Designing a minibinder against SepF

A tyrosine flanked by valines marks the strand of SepF against which this 91-residue minibinder was modelled. SepF is a cell division protein, here from unclassified Candidatus Altiarchaeales. All structures and changes in binding described here were computed, not measured.

Target sequence: MVWKKLIGKAEEEEEEEEIDIEAYLSELDIREGKIIEREDIVYVKAIDISGEDNLEEVKAELNKNNIVVANVKNILSDKLILREIVDKLKNMCAEIGGDLGRISEYKILVVPSGMRIVHRA

Starting binder: MEERRRVREFKLVATDEEGDEYVLNVRAEKTDEPDVVDVKFTVSRNGGEPEEFFLKLRFPDMSEEEALDVIYALARLILASYMAEQREERR

Co-folded model of the target and the binder:
Amino acid sequence: MVWKKLIGKAEEEEEEEEIDIEAYLSELDIREGKIIEREDIVYVKAIDISGEDNLEEVKAELNKNNIVVANVKNILSDKLILREIVDKLKNMCAEIGGDLGRISEYKILVVPSGMRIVHRA
Amino acid sequence: MEERRRVREFKLVATDEEGDEYVLNVRAEKTDEPDVVDVKFTVSRNGGEPEEFFLKLRFPDMSEEEALDVIYALARLILASYMAEQREERR
Repeated sequence: MVWKKLIGKAEEEEEEEEIDIEAYLSELDIREGKIIEREDIVYVKAIDISGEDNLEEVKAELNKNNIVVANVKNILSDKLILREIVDKLKNMCAEIGGDLGRISEYKILVVPSGMRIVHRA
Repeated sequence: MEERRRVREFKLVATDEEGDEYVLNVRAEKTDEPDVVDVKFTVSRNGGEPEEFFLKLRFPDMSEEEALDVIYALARLILASYMAEQREERR
């Protein structure tokens, strides 16, 4: 984050948080060459899931290194279809090294490979 | 007055079966582009040396509330992954 940098002046504004000297200096050291421009913007795309055609959309976004919010509201009433869809999403993630997690009752977060930062390197 | 730097911060804390405490701090800051957010995740075990992760996310067609829900869910995934890796101790 270059926040401390843009804070580099700002840190006196009234931000209170760790404008403290040690935190500030530590952030500066980190910026000296370790933190780089974040050139790659990751999109978070919402896709309504009604059937298998939508799963291909999800896979396409994950292959682009984007994050998907899979909305399964339209299939909540059919538990067999819902289970099948969720299982396919899990298999898709396992195949590419991604992951998934629940956002809410009908929204599932699906992340591409590399979002499990602890995996790589 | 502060107009809101449009920064949102939160923390997740978890403890595993061996009593290790994991802390993940999340800072989400809006950029000059209204649907783009810079997110910093800082995670540590037992107050040890933290690891930092940075993402620049674009949320097309989502409200601020929806974007925050996504960031929170993402934070939970990151914390769970970190805990699993730390318990392995092998790489």

At the start, the binder's fourth strand made backbone hydrogen bonds with target Val42 and Val44, on either side of that tyrosine, Tyr43. The binder's helix covered a hydrophobic surface that included target Leu100, Ile103, Leu109 and Val111. A script chose the substitutions and made each mutant from the current lead, the best design up to that point.

1. Asp38→Met changed a residue in the binder's third strand that had no lasting contact with SepF. Predicted affinity went down, and the starting design remained the lead. The methionine found no steady partner either, so although the binder shifted, the contacts did not explain the loss.

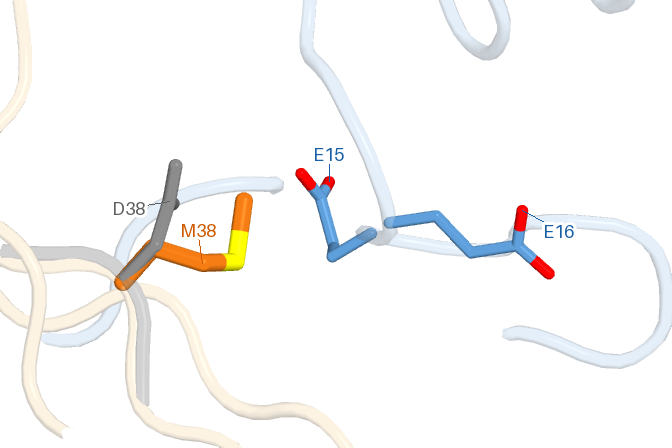
Asp38→Met near target Glu15 and Glu16, with the old side chain gray, the new one orange and target residues blue. Dashes in these pictures mark polar contacts in a single prediction; the text follows the consensus of the predictions, so the two can differ.

2. Leu24→Ile altered the binder's second strand, also at a position without steady target contact. The prediction suggested little effect on affinity, and the substitution was dropped. The binder moved, but isoleucine likewise stayed off the target, which probably made this exchange of isomers harmless.

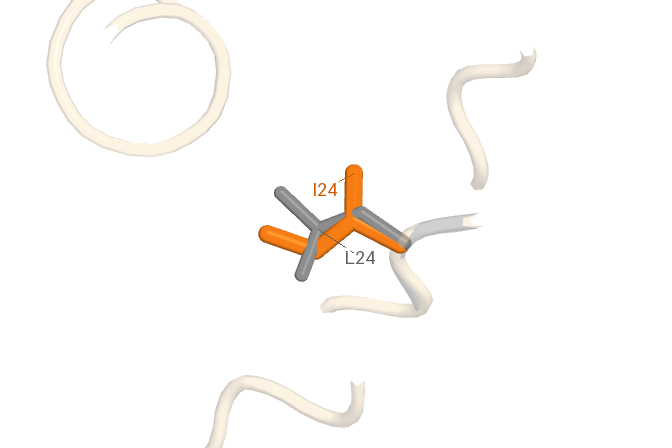
Leu24→Ile, with no target residue near enough to draw.

3. Met62→Phe replaced a binder loop residue that rested on target Val44, Ala46 and Val69. Predicted affinity improved, and this mutant became the current lead. Phenylalanine covered the same residues, while the binder shifted and its Val70 left target Val44. A hydrophobic side chain less flexible than methionine may have settled on this patch at a lower entropic cost.

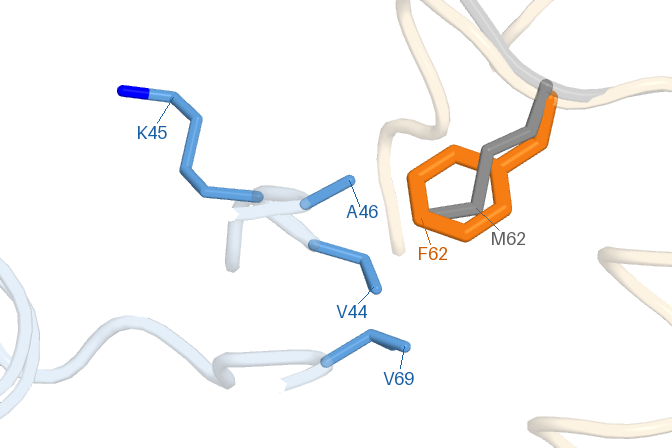
Met62→Phe with target Val44, Lys45, Ala46 and Val69.

4. Phe53→Lys changed a residue in the binder's fourth strand that leaned on target Ile117. The swap was predicted to make a stronger binder and was carried forward. In a shifted pose, lysine lay against target Met115 and Ile117 and hydrogen-bonded to the Gly114 backbone, while binder Glu51 also reached Ile117. A slimmer, nonaromatic side chain may have suited this target loop better than the ring.

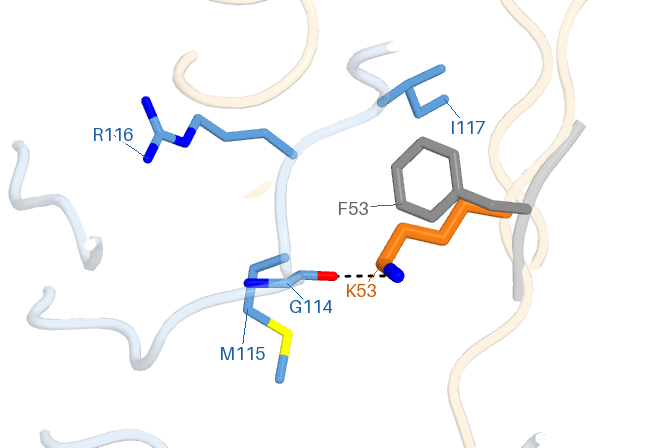
Phe53→Lys with target Gly114, Met115, Arg116 and Ile117.

5. Phe41→Leu and Ser81→Arg came together. Binder Phe41, in the third strand, had grazed target Ile117, and Ser81, in the helix, had touched target Arg116. The mutant was predicted to hold SepF more tightly than the current lead, and replaced it. Leu41 still only grazed Ile117, whereas Arg81 hydrogen-bonded to the backbone of target Gly97 and lay against Arg116 despite their like charges. Binder Arg58 also gained a hydrogen bond to target Tyr43, and binder Leu74 reached target Ile67. Arginine's reach plausibly helped, but neither substitution was tested alone.

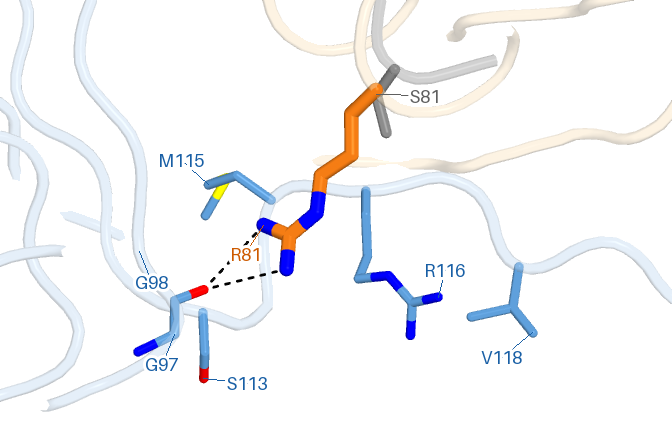
Ser81→Arg with target Gly97, Arg116 and their neighbours.

6. Gln86→Leu replaced a binder helix residue that both touched and hydrogen-bonded to target His119. Computed affinity stayed level, so the lead kept glutamine. Leucine preserved the packing without the hydrogen bond, suggesting that this bond added little, as is common where water can compete.

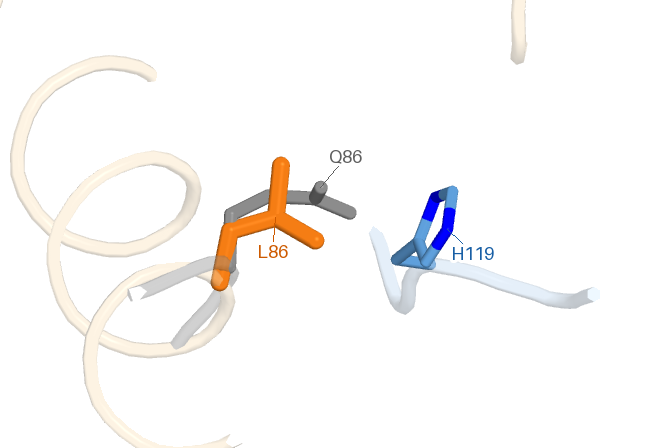
Gln86→Leu beside target His119.

7. Tyr82→Phe removed the hydroxyl from a binder helix residue lying on target Ile117 and His119. The prediction pointed to no real change in affinity, and the lead stood. Phenylalanine kept the same partners, so the ring probably supplied the useful contact.

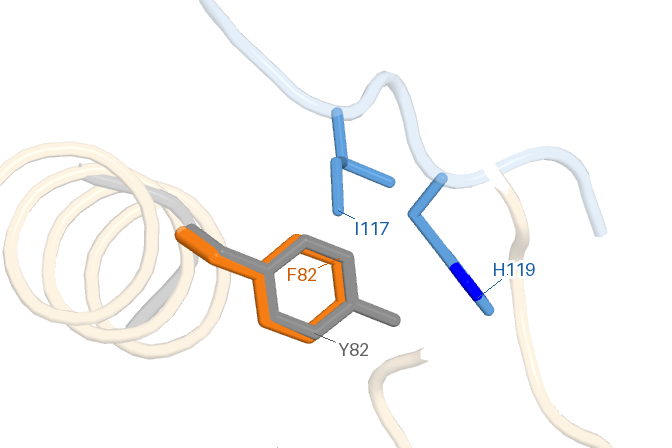
Tyr82→Phe with target Ile117 and His119.

8. Leu74→Tyr enlarged a binder helix residue nestled among target Ile67, Leu109 and Met115. Predicted affinity was reduced, and leucine stayed. Tyrosine touched target Ile67 and Val111 but lost Leu109 and Met115, and binder Leu55 also came off Met115. A bulky ring with a polar tip probably fitted poorly in this hydrophobic space.

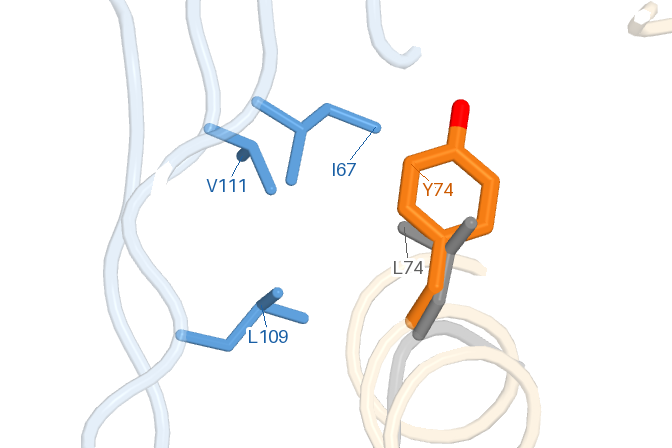
Leu74→Tyr with target Ile67, Leu109 and Val111.

9. Arg58→Leu altered the binder's fourth strand, where arginine paired through its backbone with target Val42 and Val44, and both touched and hydrogen-bonded to Tyr43. The swap was expected to leave an about equally good binder and was not adopted. Leucine lost the bond to Tyr43 but kept the packing and the strand pairing. That likely explained the tolerance, since many side chains can support the same backbone bonds.

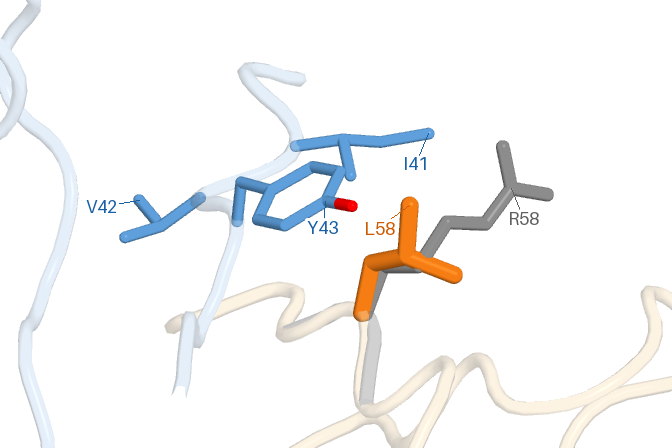
Arg58→Leu with target Ile41, Val42 and Tyr43.

10. Leu57→Gly and Tyr82→Asp changed the binder's fourth strand, where leucine met target Val42, and its helix, where tyrosine met target Ile117 and His119. The mutant was predicted to hold far more loosely than the current lead and was discarded. It could not be placed reliably on SepF, leaving its contacts unknown. Glycine removes packing and tends to destabilize strands, while aspartate would bring charge to a partly hydrophobic patch. Either or both could have been responsible.

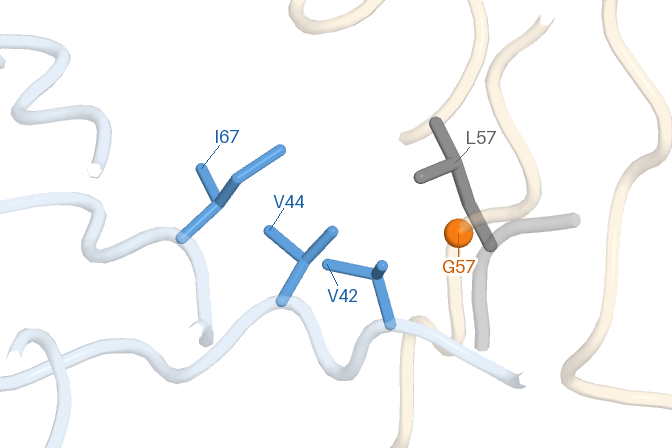
Leu57→Gly overlaid on the lead's pose, with target Val42, Val44 and Ile67.

11. Glu33→Met and Val43→Glu changed a binder loop residue that brushed target Ile41 and a third-strand residue that rested on target Ile117. Modelled affinity fell, and neither was kept. Met33 settled against Ile41, but Glu43 had no steady partner. The binder shifted, its Phe54 pairing with target Val118 while its Glu51 lost target His119 and Arg120. Trading valine's hydrophobic contact for a charge may have been the cost, though the substitutions were not separated.

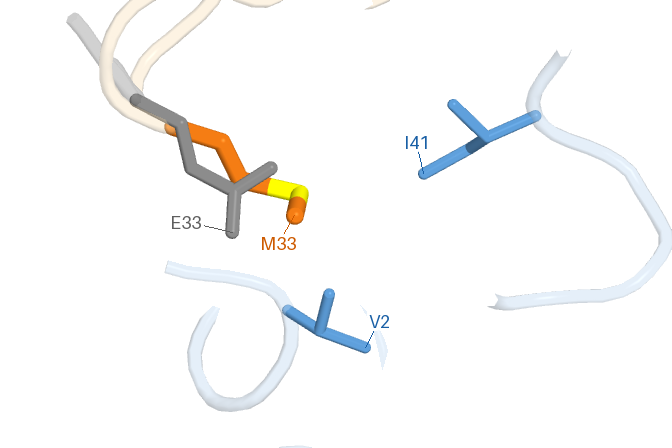
Glu33→Met with target Val2 and Ile41.

12. Leu77→Met replaced a binder helix residue seated on target Leu100, Gly101, Leu109 and Val111. The computation indicated little difference in affinity, and the lead retained leucine. With a shift in pose, methionine exchanged Gly101 for target Asp99 and kept the rest. Its similar size and hydrophobicity probably let it do the same job.

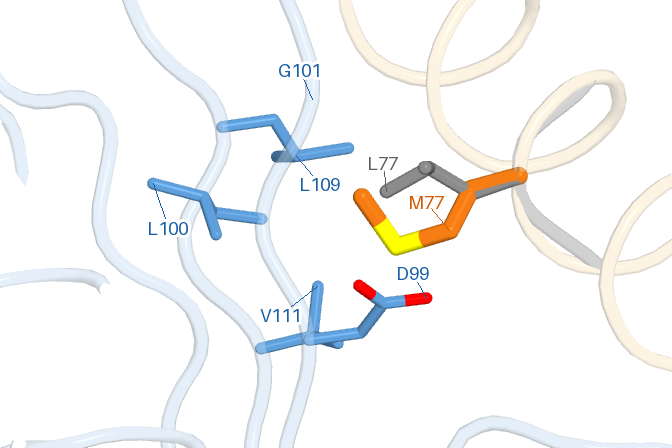
Leu77→Met with target Asp99, Leu100, Gly101, Leu109 and Val111.

13. Leu57→Ser and Leu77→Trp altered the binder's strand contact with target Val42 and its helix contact with the patch around target Leu109. Predicted affinity was greatly reduced, and the mutant was set aside. No trustworthy arrangement of the complex emerged. Serine may have been too small and polar, tryptophan too large, or both.

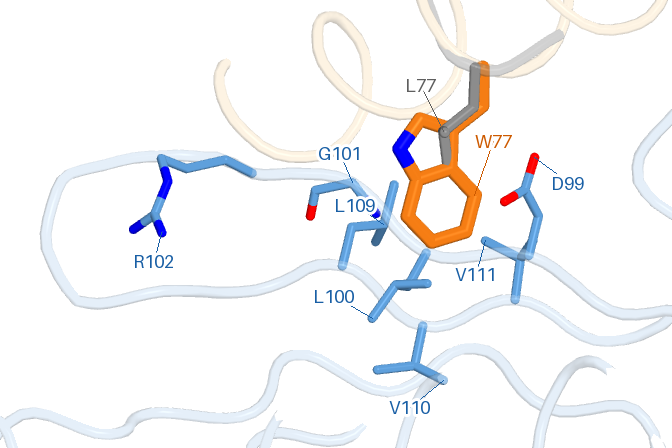
Leu77→Trp overlaid on the lead's pose, with target Leu100, Gly101, Leu109, Val111 and their neighbours.

14. Lys53→Leu was combined with Leu77→Met. Binder Lys53 had hydrogen-bonded to the backbone of target Gly114 and Arg116 and lain along Arg116 and Ile117, while binder Leu77 sat on the patch around target Leu109. The pair was predicted to give a comparable binder and was not carried forward. Leu53 touched target Met115, Arg116 and Ile117 without hydrogen bonds, and Met77 made the same contacts as it had alone. Lysine's charge and bonds therefore seemed dispensable, provided an aliphatic chain lay against this loop.

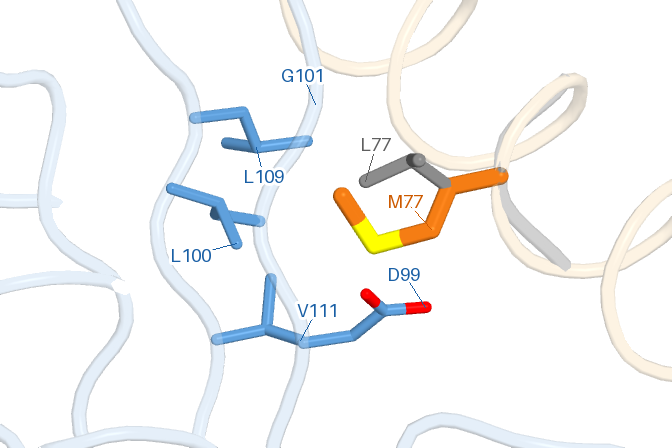
Leu77→Met in the double mutant, with target Asp99, Leu100, Gly101, Leu109 and Val111.

15. Glu51→Ala shortened a residue in the binder's fourth strand that hydrogen-bonded to target His119 and the Arg120 backbone. The mutant was predicted to hold about as tightly as the current lead, which stayed in place. Alanine only skimmed target Ile117, Val118 and His119. Glutamate's bonds may have done little more than repay the cost of shedding water.

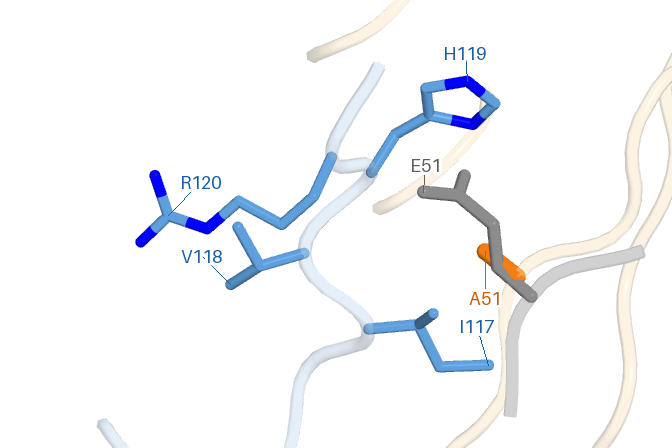
Glu51→Ala with target Ile117, Val118, His119 and Arg120.

16. Phe62→Leu changed the binder loop residue covering target Val44, Lys45, Ala46 and Val69. Predicted affinity was essentially flat, and phenylalanine stayed. Leucine made only light contact, but the binder shifted so that its Pro60 met target Tyr43 and its Val70 regained target Val44. Those contacts may have compensated, and an aromatic ring did not appear essential.

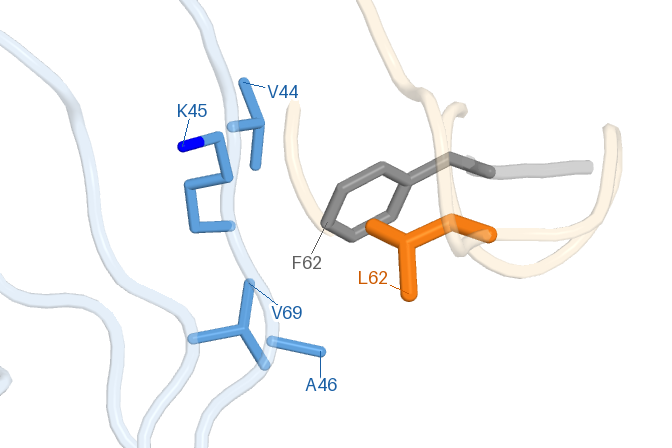
Phe62→Leu with target Val44, Lys45, Ala46 and Val69.

17. Leu57→Trp and Arg58→Phe placed rings in the binder's fourth strand, where the old side chains had touched target Val42 and Tyr43, respectively. The prediction signalled a loss of affinity, and the lead was retained. Trp57 reached target Val42, Ile67 and Met115, and Phe58 kept the strand pairing but not the hydrogen bond to Tyr43. Binder Lys53 and Glu51 lost their bonds to target Gly114 and Arg120. Because position 58 had tolerated leucine, crowding by tryptophan seemed the likelier cause, though it was not isolated.

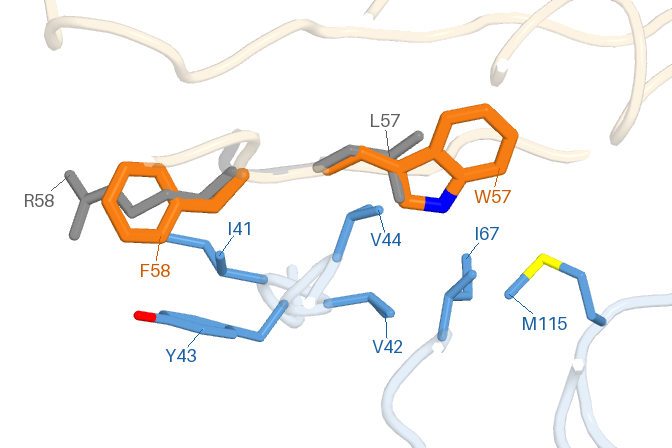
Leu57→Trp and Arg58→Phe with target Val42, Tyr43, Val44, Ile67 and Met115.

The best design was mutant 5, which carried Phe41→Leu, Phe53→Lys, Met62→Phe and Ser81→Arg. It was predicted to bind far better than the starting design, with a confidently modelled interface.

Final binder: MEERRRVREFKLVATDEEGDEYVLNVRAEKTDEPDVVDVKLTVSRNGGEPEEKFLKLRFPDFSEEEALDVIYALARLILARYMAEQREERR

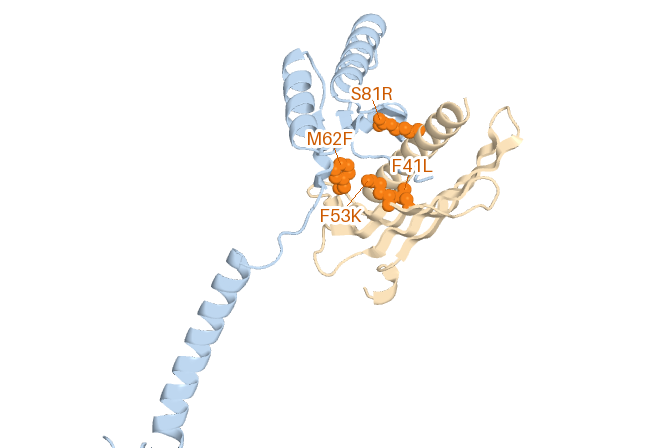
The final complex, with the target pale blue, the binder pale orange and side chains that differ from the start as orange spheres.

Overall, the predictions favored a binder that paired its backbone at positions 56 and 58 with target Val42 and Val44 and set medium-sized hydrophobic side chains beside that pairing. These were leucine at 57 and 74, and leucine or methionine at 77. Binder position 62 did well with phenylalanine or leucine near target Val44, Ala46 and Val69. Along the target's Gly114 to His119 loop, the favored binder had lysine or leucine at 53, valine at 43, an aromatic ring at 82, and arginine at 81 together with leucine at 41. Side-chain hydrogen bonds from binder positions 51, 53, 58 and 86 each appeared expendable. The predictions argued against tyrosine at binder position 74. Less directly, through double mutants, they also argued against very small side chains at 57, tryptophan at 57 or 77, and acidic residues at 43 or 82, which faced target Ile117.